Interviewer: The target is an Lrp/AsnC family transcriptional regulator from Paracoccus: MRPVFVQFRCTPGKTYEVADAIYDREVVSELYSTSGEYDLLAKVYVPEDQDVGHYLSERLFDIPDISRTLTTMTFRAF

The starting antibody Fv, its heavy (H:) and light (L:) chains each numbered sequentially, is: VH: EVQLVESGGGLVQPGGSLRLSCAASEITISDYNMRWVRQAPGKGLEWVSDIHVLGKIRYADSVKGRFSISRDNSKNTMYLQMSDLRAEDTAVYYCARALLSEPLGSDVWGQGTTVTVSS VL: DIQMTQSPASLSASVGDRVTISCQASQDIRGFLNWYQHKPGRAPKLLIFDYRTLHTGVPSRFSGSGSGTHFTLTISSLQPEDIATYYCLQTYRKPITFGGGTKVEIK

In silico complex, binder last:
């Protein structure tokens, strides 16, 4: 099972509420606040038999106050 | 391997208090949402309380105001302080990590500790 | 609160039988539904999350399906080690709530 990394841009002032809602979905193994264009970085292990985009959309992207996401696929761990 | 071990159960009179502990190994409990789930004799599973990574705490209505969840990160241990105990609080109490998908044992529960409330 | 109703409360089946357990939510839970196996003297074990996703290490004879308010757990060929009580859990709304359980026995 490979990790997928998801960055979230949040509505100003809502980052902690979004982070808490992300944790409530119980599929994020690590979550960090970040600087720059995005506010949060999540490490997500997607089940191997699932379409990554569909899985993330159903599980995470319906959370209120997410204005943008960027998903980074991984291929090999070193 | 990741393990959770509950302790602190026992026999207590109605109105009494107990503190349950949930000690973790091979994970840092402050990195995860954690929860208590109980099972009364002959009954199904019942959610009791959550403590979130960011500190948000929730309780089932049946225990709200009487139970207090906390964690001590220096001891890598979660607690459930139970006060004003009642007969209906008699149950096996499990602690669990609230995580569904992770390759290193996402479904982690303790073995349970038994609380008996009787006169 | 969202109530979860499981049926049947108990069942008996033979080794090799197809077993189906139902779970009904009082409101739309959008597939935020997990299935747990619980054997006496052991911790509950996650079988399925997101109503249909098999948890790592769970045998392929277990499957989940459903939508909205009605969900099923199926064991395609019952094995002796599958004797347990099975619970559904919704995690869509707080408080999270379990079904009443279905006890599965071998004839």
């Amino acid at each position: 099972m490979r990790p997928v990394f998801v960055q979230f841009r949040c509505t100003p002032g809502k980052t902690y509420e979004v982070a808490d809602a992300i944790y409530d979905r119980e599929v994020v193994s690590e979550l960090y606040s970040t600087s720059g264009e995005y506010d949060l970085l999540a490490k997500v292990y997607v089940p191997e038999d699932q379409d990554v985009g569909h899985y993330l959309s159903e599980r995470l992207f319906d959370i209120p106050d997410i204005s943008r996401t960027l998903t980074t696929m991984t291929f090999r761990a070193f | 391997e990741v393990q959770l071990v509950e302790s602190g159960g026992g026999l207590v009179q109605p109105g009494g208090s107990l503190r349950l502990s949930c000690a973790a190994s091979e994970i840092t409990i402050s990195d995860y949402n954690m929860r208590w789930v109980r099972q009364a004799p002959g009954k199904g599973l019942e959610w009791v309380s959550d403590i979130h990574v960011l500190g948000k705490i929730r309780y089932a209505d049946s225990v709200k105001g009487r139970f207090s969840i906390s964690r001590d990160n220096s001891k890598n241990t979660m607690y459930l302080q139970m006060s004003d105990l009642r007969a209906e609080d008699t149950a096996v109490y499990y602690c669990a990590r609230a995580l569904l998908s992770e390759p290193l044992g996402s479904d982690v529960w303790g073995q349970g500790t038994t609380v008996t409330v009787s006169s | 609160d969202i109530q979860m109703t499981q049926s049947p409360a108990s069942l008996s089946a033979s080794v090799g039988d197809r077993v189906t357990i139902s779970c009904q939510a009082s409101q739309d839970i959008r597939g935020f539904l997990n299935w747990y196996q619980h054997k006496p003297g052991r911790a509950p074990k996650l079988l399925i999350f997101d109503y249909r996703t098999l948890h790592t290490g769970v045998p392929s004879r277990f499957s989940g399906s459903g939508s909205g308010t009605h969900f099923t757990l199926t064991i395609s060929s019952l094995q002796p080690e599958d004797i347990a009580t099975y619970y559904c859990l919704q995690t869509y709304r707080k408080p999270i709530t379990f079904g009443g359980g279905t006890k599965v026995e071998i004839k």

Designer: Every structure and outcome here is computed, with no experimental confirmation.

Interviewer: Is L to K at position H:99, with F to P at L:32, tolerated without loss of affinity?

Designer: Yes, predicted affinity is about unchanged. H:L99 in CDR-H3 rests against target V27, whereas lysine only grazes E26. L:F32 in CDR-L1 lies against target R25 and R59, and proline keeps only R59. New contacts from L:R30 and L:R52 may compensate. The starting design stays.

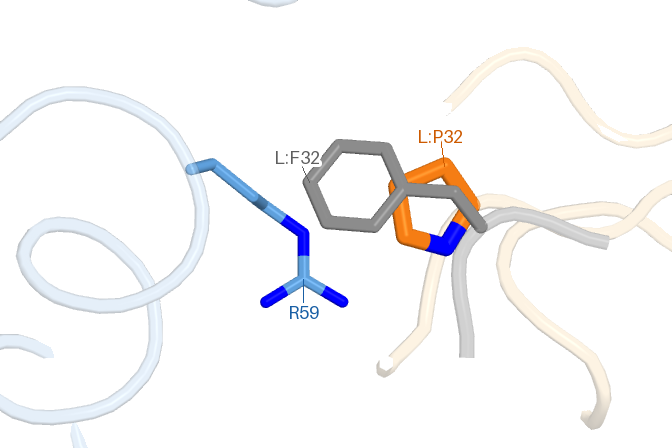
F to P at L:32 near target R59, with the old binder overlaid on the new pose; old side chains are gray, new ones orange and target residues blue. The close-ups each come from a single predicted structure, whose polar contacts are dashed; the text goes by what most predictions agree on, which may be fewer bonds.

Interviewer: Would you expect H to Y at H:52, with E to D at H:102, to help engage the target?

Designer: No, it should greatly hinder engagement. H:H52 in CDR-H2 hydrogen-bonds to target D20 and D24, and H:E102 lies against S29 and Y45. The mutant has no reliable pose, so tyrosine's bulk and aspartate's shorter reach are only suspects.

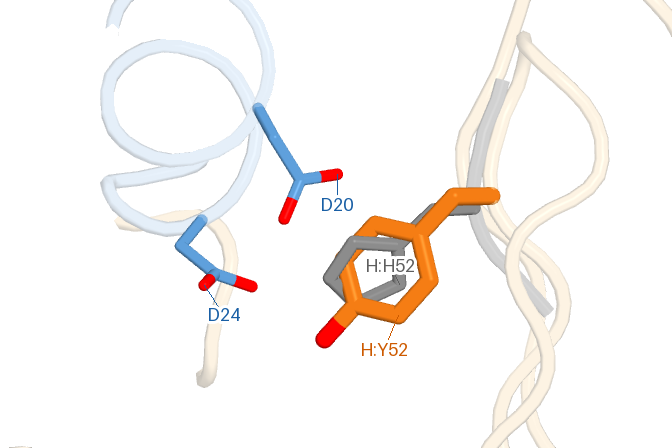
H to Y at H:52, overlaid on the earlier pose beside target D20 and D24.

Interviewer: With A to I at H:98 and S to D at H:101, does the binder become less sticky?

Designer: Yes, less sticky in the prediction. H:A98 sits against target E26, and H:S101 hydrogen-bonds to the backbone of Y45. Added bulk or charge might disturb these small residues' fit, but the mutant cannot be placed confidently.

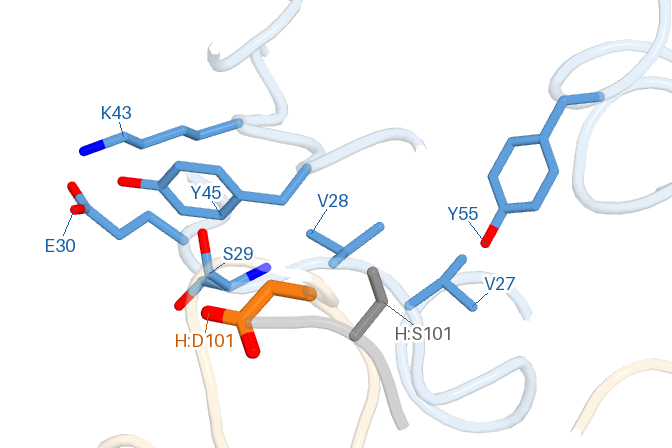
S to D at H:101, overlaid on the earlier pose near target V27, V28, S29 and Y45.

Interviewer: Are K to D at H:56 and T to V at L:53 tolerated?

Designer: Yes, with about the same predicted affinity. H:56 trades a salt bridge to target D20 for a like-charge encounter, and L:53 loses its hydrogen bond to Q50 and most contact with P47. The contacts don't explain why this costs so little. Neither mutation is kept.

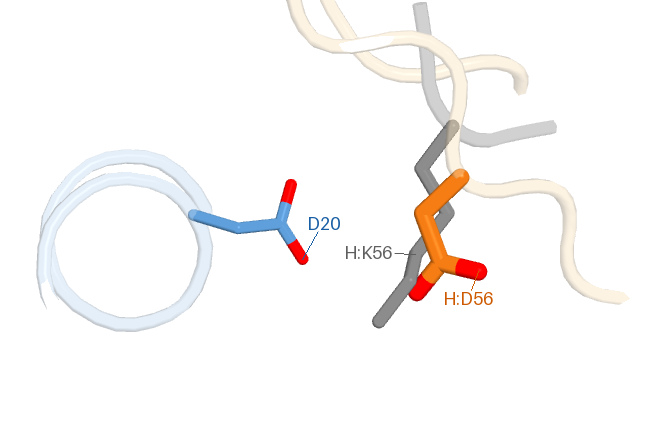
K to D at H:56 beside target D20.

Interviewer: Would you expect A to V at H:98, with P to G at H:103, to help?

Designer: No, it should hinder engagement severely. H:A98 meets target E26 and H:P103 meets Y45, but the mutant's placement is uncertain. Valine may crowd the site, or glycine may loosen CDR-H3 while removing proline's contact.

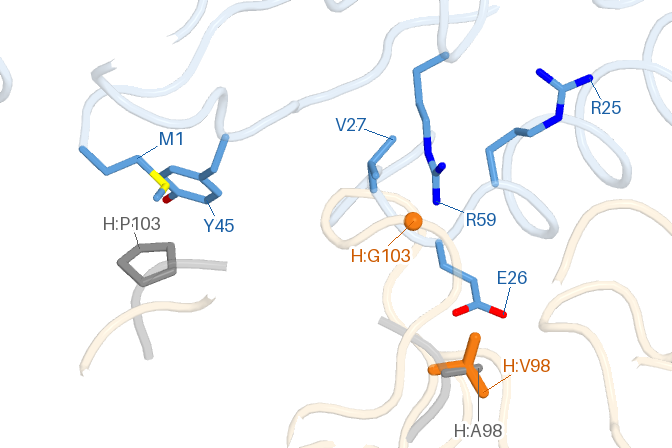
A to V at H:98 and P to G at H:103, overlaid on the earlier pose near target E26 and Y45.

Interviewer: Does V to W at H:53, with P to W at H:103, make it less sticky?

Designer: Yes, far less sticky by prediction. The original residues lie against target Y23 and Y45 respectively, and no dependable pose emerges with the tryptophans. They may be too large, though either could be responsible.

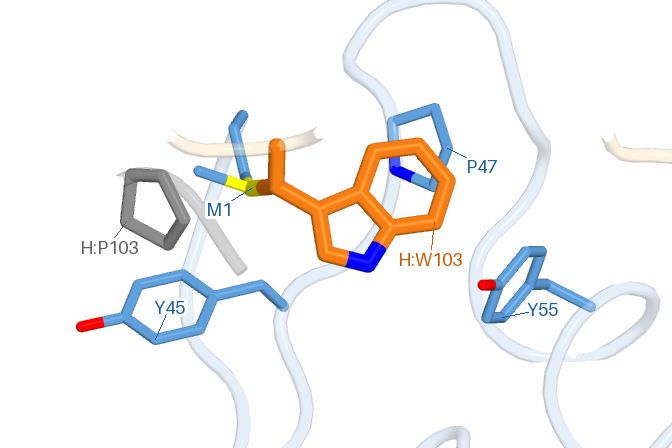
P to W at H:103 with target M1, Y45, P47 and Y55.

Interviewer: Is affinity preserved with D to R at L:50 and K to R at L:94?

Designer: No, predicted affinity falls sharply. L:D50 in CDR-L2 forms a salt bridge with target R59, and L:K94 in CDR-L3 forms one with D24. Reversing the charge facing R59 seems the likelier problem, but the mutations come together and the pose is unresolved.

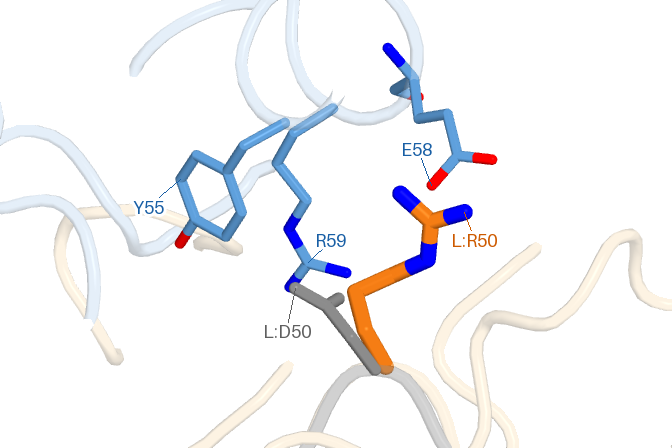
D to R at L:50, overlaid on the earlier pose near target Y55, E58 and R59.

Interviewer: Should K to R at H:56, with F to Y at L:32, help engagement?

Designer: No, it should hinder it. Arginine preserves the salt bridge to target D20. Tyrosine adds a hydrogen bond to the R59 backbone but gives up R25, and H:E102 leaves Y45. Those losses may outweigh the new bond. The starting design remains the best so far.

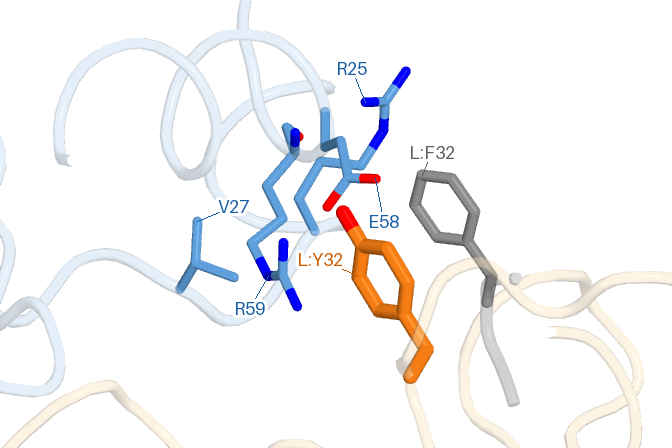
F to Y at L:32 with target R25, V27, E58 and R59.

Interviewer: With T to S at L:56, does it become less sticky?

Designer: No, it is predicted to be about equally sticky. Threonine only brushes target M1 and serine makes no lasting contact, so this CDR-L2 position seems peripheral. The mutation isn't kept.

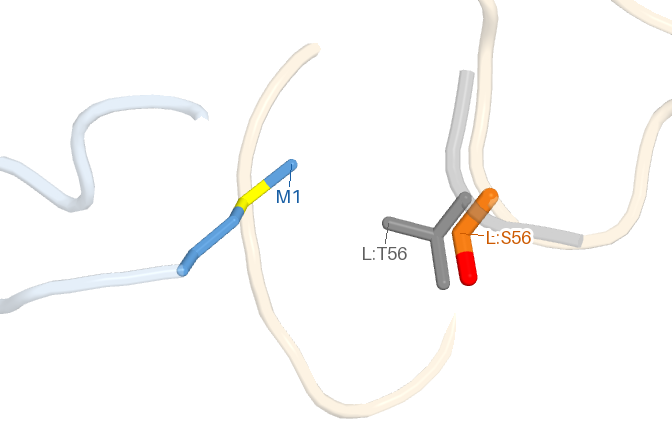
T to S at L:56 near target M1.

Interviewer: Are R to H at H:58 and L to Y at H:104 tolerated?

Designer: Yes, and predicted affinity even improves. H:58 gives up its salt bridge to target D24, and H:104 has no persistent contact before or after. Elsewhere, H:H52 settles against D20 and H:S101 against V28, while H:N33 and H:A98 lose contacts. The benefit may be indirect, and neither mutation can be singled out. Both carry forward in the best design so far.

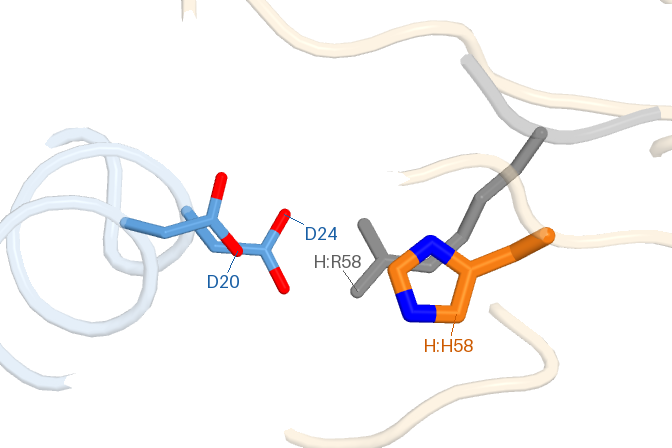
R to H at H:58 with target D20 and D24.

Interviewer: Would you expect R to G at L:30, with Y to F at L:51, to help?

Designer: No, it should hinder engagement. L:R30 hydrogen-bonds to the backbone of target E58 and forms a salt bridge with D62, and glycine loses both. L:51 loses a faint touch on Q50, while L:D50 and L:R52 lose polar contacts with Y55 and D49. Removing arginine from that acidic patch plausibly contributes.

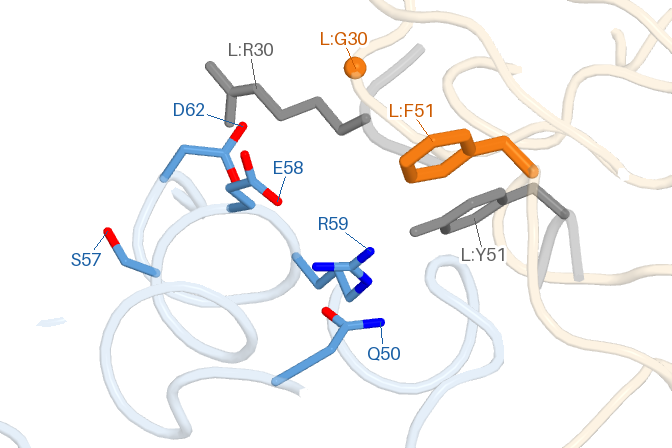
R to G at L:30 and Y to F at L:51 with target Q50, E58, R59 and D62.

Interviewer: With S to D at H:101 alone, is the binder less sticky?

Designer: Yes, much less sticky in the prediction. Serine now touches target V27 and V28 and hydrogen-bonds to the V27 backbone. Aspartate keeps touching V27 but shifts to Y45 and its backbone, and L:D50 loses its bond to Y55. I infer that a negative charge is costly among these largely nonpolar neighbors, which also fits the earlier mutant containing it.

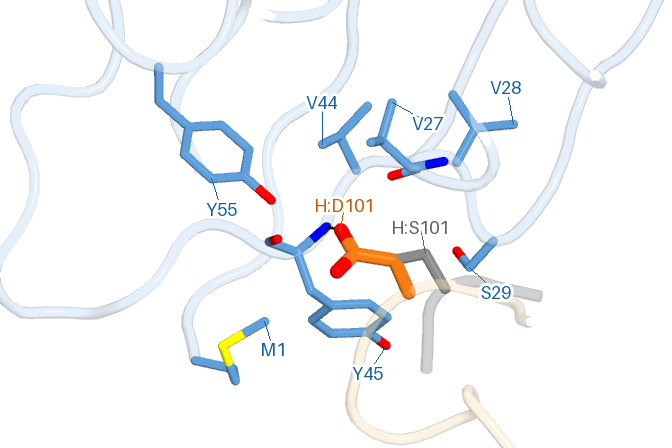
S to D at H:101 with target V27, V28, S29 and Y45.

Interviewer: Is H to L at H:52, with G to A at L:31, tolerated?

Designer: Yes, and predicted affinity rises. Leucine still lies against target D20 and D24, without histidine's hydrogen bonds. L:A31 grazes E58 as well as R59. H:N33 regains its bond to the Y23 backbone, while H:K56 loses its D20 salt bridge. Shape may matter more than hydrogen bonding at H:52, though alanine could be contributing. This becomes the best design so far.

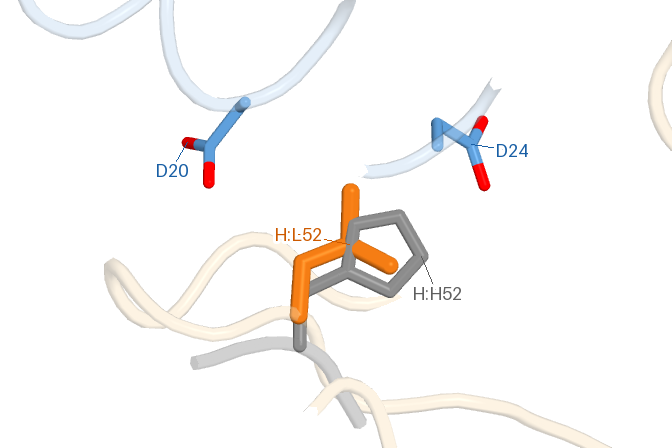
H to L at H:52 beside target D20 and D24.

Interviewer: Would you expect L to A at H:100 to help?

Designer: No, predicted engagement seems unaffected. Although H:L100 meets target E26 in the starting design, neither leucine nor alanine holds a contact here, so the bulk appears dispensable. Leucine stays.

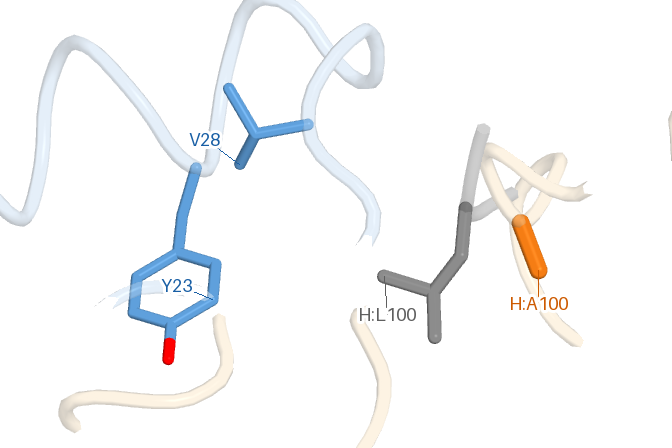
L to A at H:100 near target Y23 and V28.

Interviewer: Does L to V at H:54 make it less sticky?

Designer: Yes, the predicted loss is large. Leucine lies along the target helix at Y16, A19 and D20, and its backbone hydrogen-bonds to D20. Valine touches only Y23. Shorter and branched nearer the backbone, it probably cannot cover the same surface.

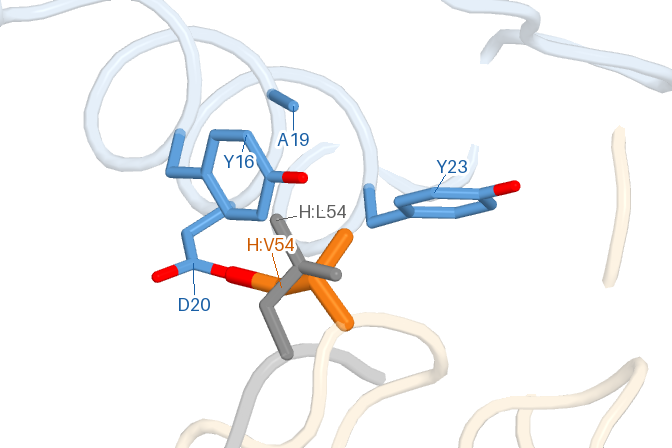
L to V at H:54 with target Y16, A19, D20 and Y23.

Interviewer: Are L to K at H:52 and L to H at H:99 tolerated?

Designer: No, predicted affinity drops. Lysine forms salt bridges with target D20 and D24 where leucine simply rests against them, and H:99 grazes E26 either way. However, H:N33 and H:S101 lose their bonds to the Y23 and V27 backbones. The salt bridges may not repay the cost of shielding lysine from water, though histidine could share the blame.

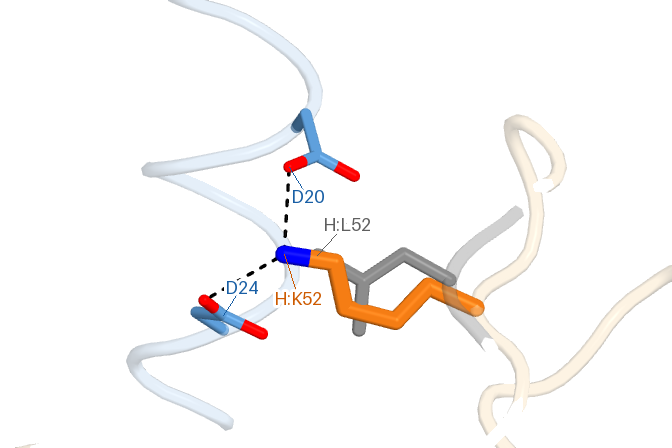
L to K at H:52 beside target D20 and D24.

Interviewer: Would you expect L to K at H:100 to help?

Designer: Yes, it should help. Where leucine has no lasting contact, lysine brushes target E26, V28 and S29, and neighboring H:S101 gains contact with S29 and a hydrogen bond to the Y45 backbone. Since alanine changes little, the gain probably comes from lysine itself, perhaps its charge near E26, although no salt bridge appears. This mutation is kept.

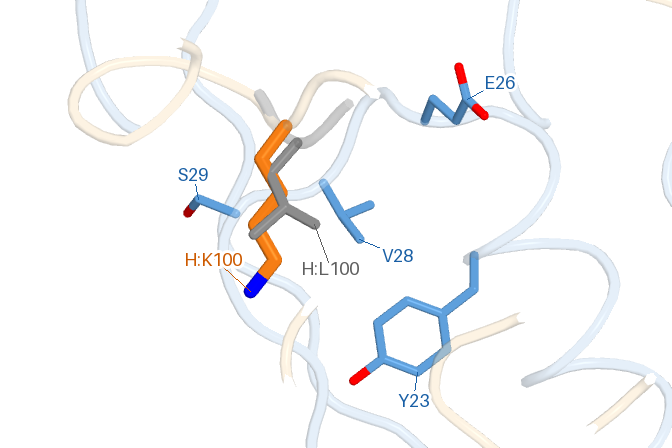
L to K at H:100 with target Y23, E26, V28 and S29.

Interviewer: Which design is best overall?

Designer: That last mutant, with a confidently modelled interface and far better predicted binding than the start. It carries H:L52, H:H58, H:K100, H:Y104 and L:A31: VH: EVQLVESGGGLVQPGGSLRLSCAASEITISDYNMRWVRQAPGKGLEWVSDILVLGKIHYADSVKGRFSISRDNSKNTMYLQMSDLRAEDTAVYYCARALKSEPYGSDVWGQGTTVTVSS VL: DIQMTQSPASLSASVGDRVTISCQASQDIRAFLNWYQHKPGRAPKLLIFDYRTLHTGVPSRFSGSGSGTHFTLTISSLQPEDIATYYCLQTYRKPITFGGGTKVEIK

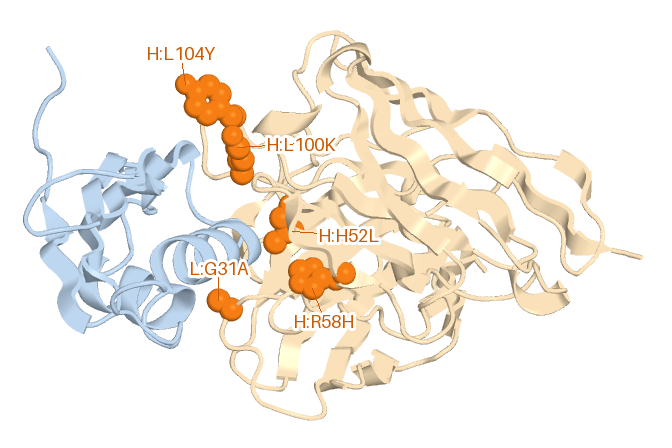
The final complex, with the target pale blue, the binder pale orange and side chains differing from the start as orange spheres.

Interviewer: What does this target want from a binder?

Designer: Along the target helix bearing A19, D20, Y23 and D24, the predictions favor medium-sized nonpolar side chains: leucine at H:54 most clearly, with H:L52 and H:V53 alongside. From target E26 to S29 and at Y45, they favor a small, uncharged H:S101 and a lysine at H:100. H:A98 and H:P103 also look worth preserving, though they only change in paired mutants.

The favored design keeps complementary charges too: H:R35 with target E26, L:K94 with D24, L:D50 with R59, L:R52 with D49, and L:R30 beside E58 and D62. L:F32 rests against R25 and R59.

The predictions argue against shortening H:54 to valine or putting aspartate at H:101. Less certainly, they disfavor bulky aromatics at H:52, H:53 and H:103, a positive charge at L:50, and glycine at L:30. Extra salt bridges to target D20 and D24 do not by themselves promise better predicted binding.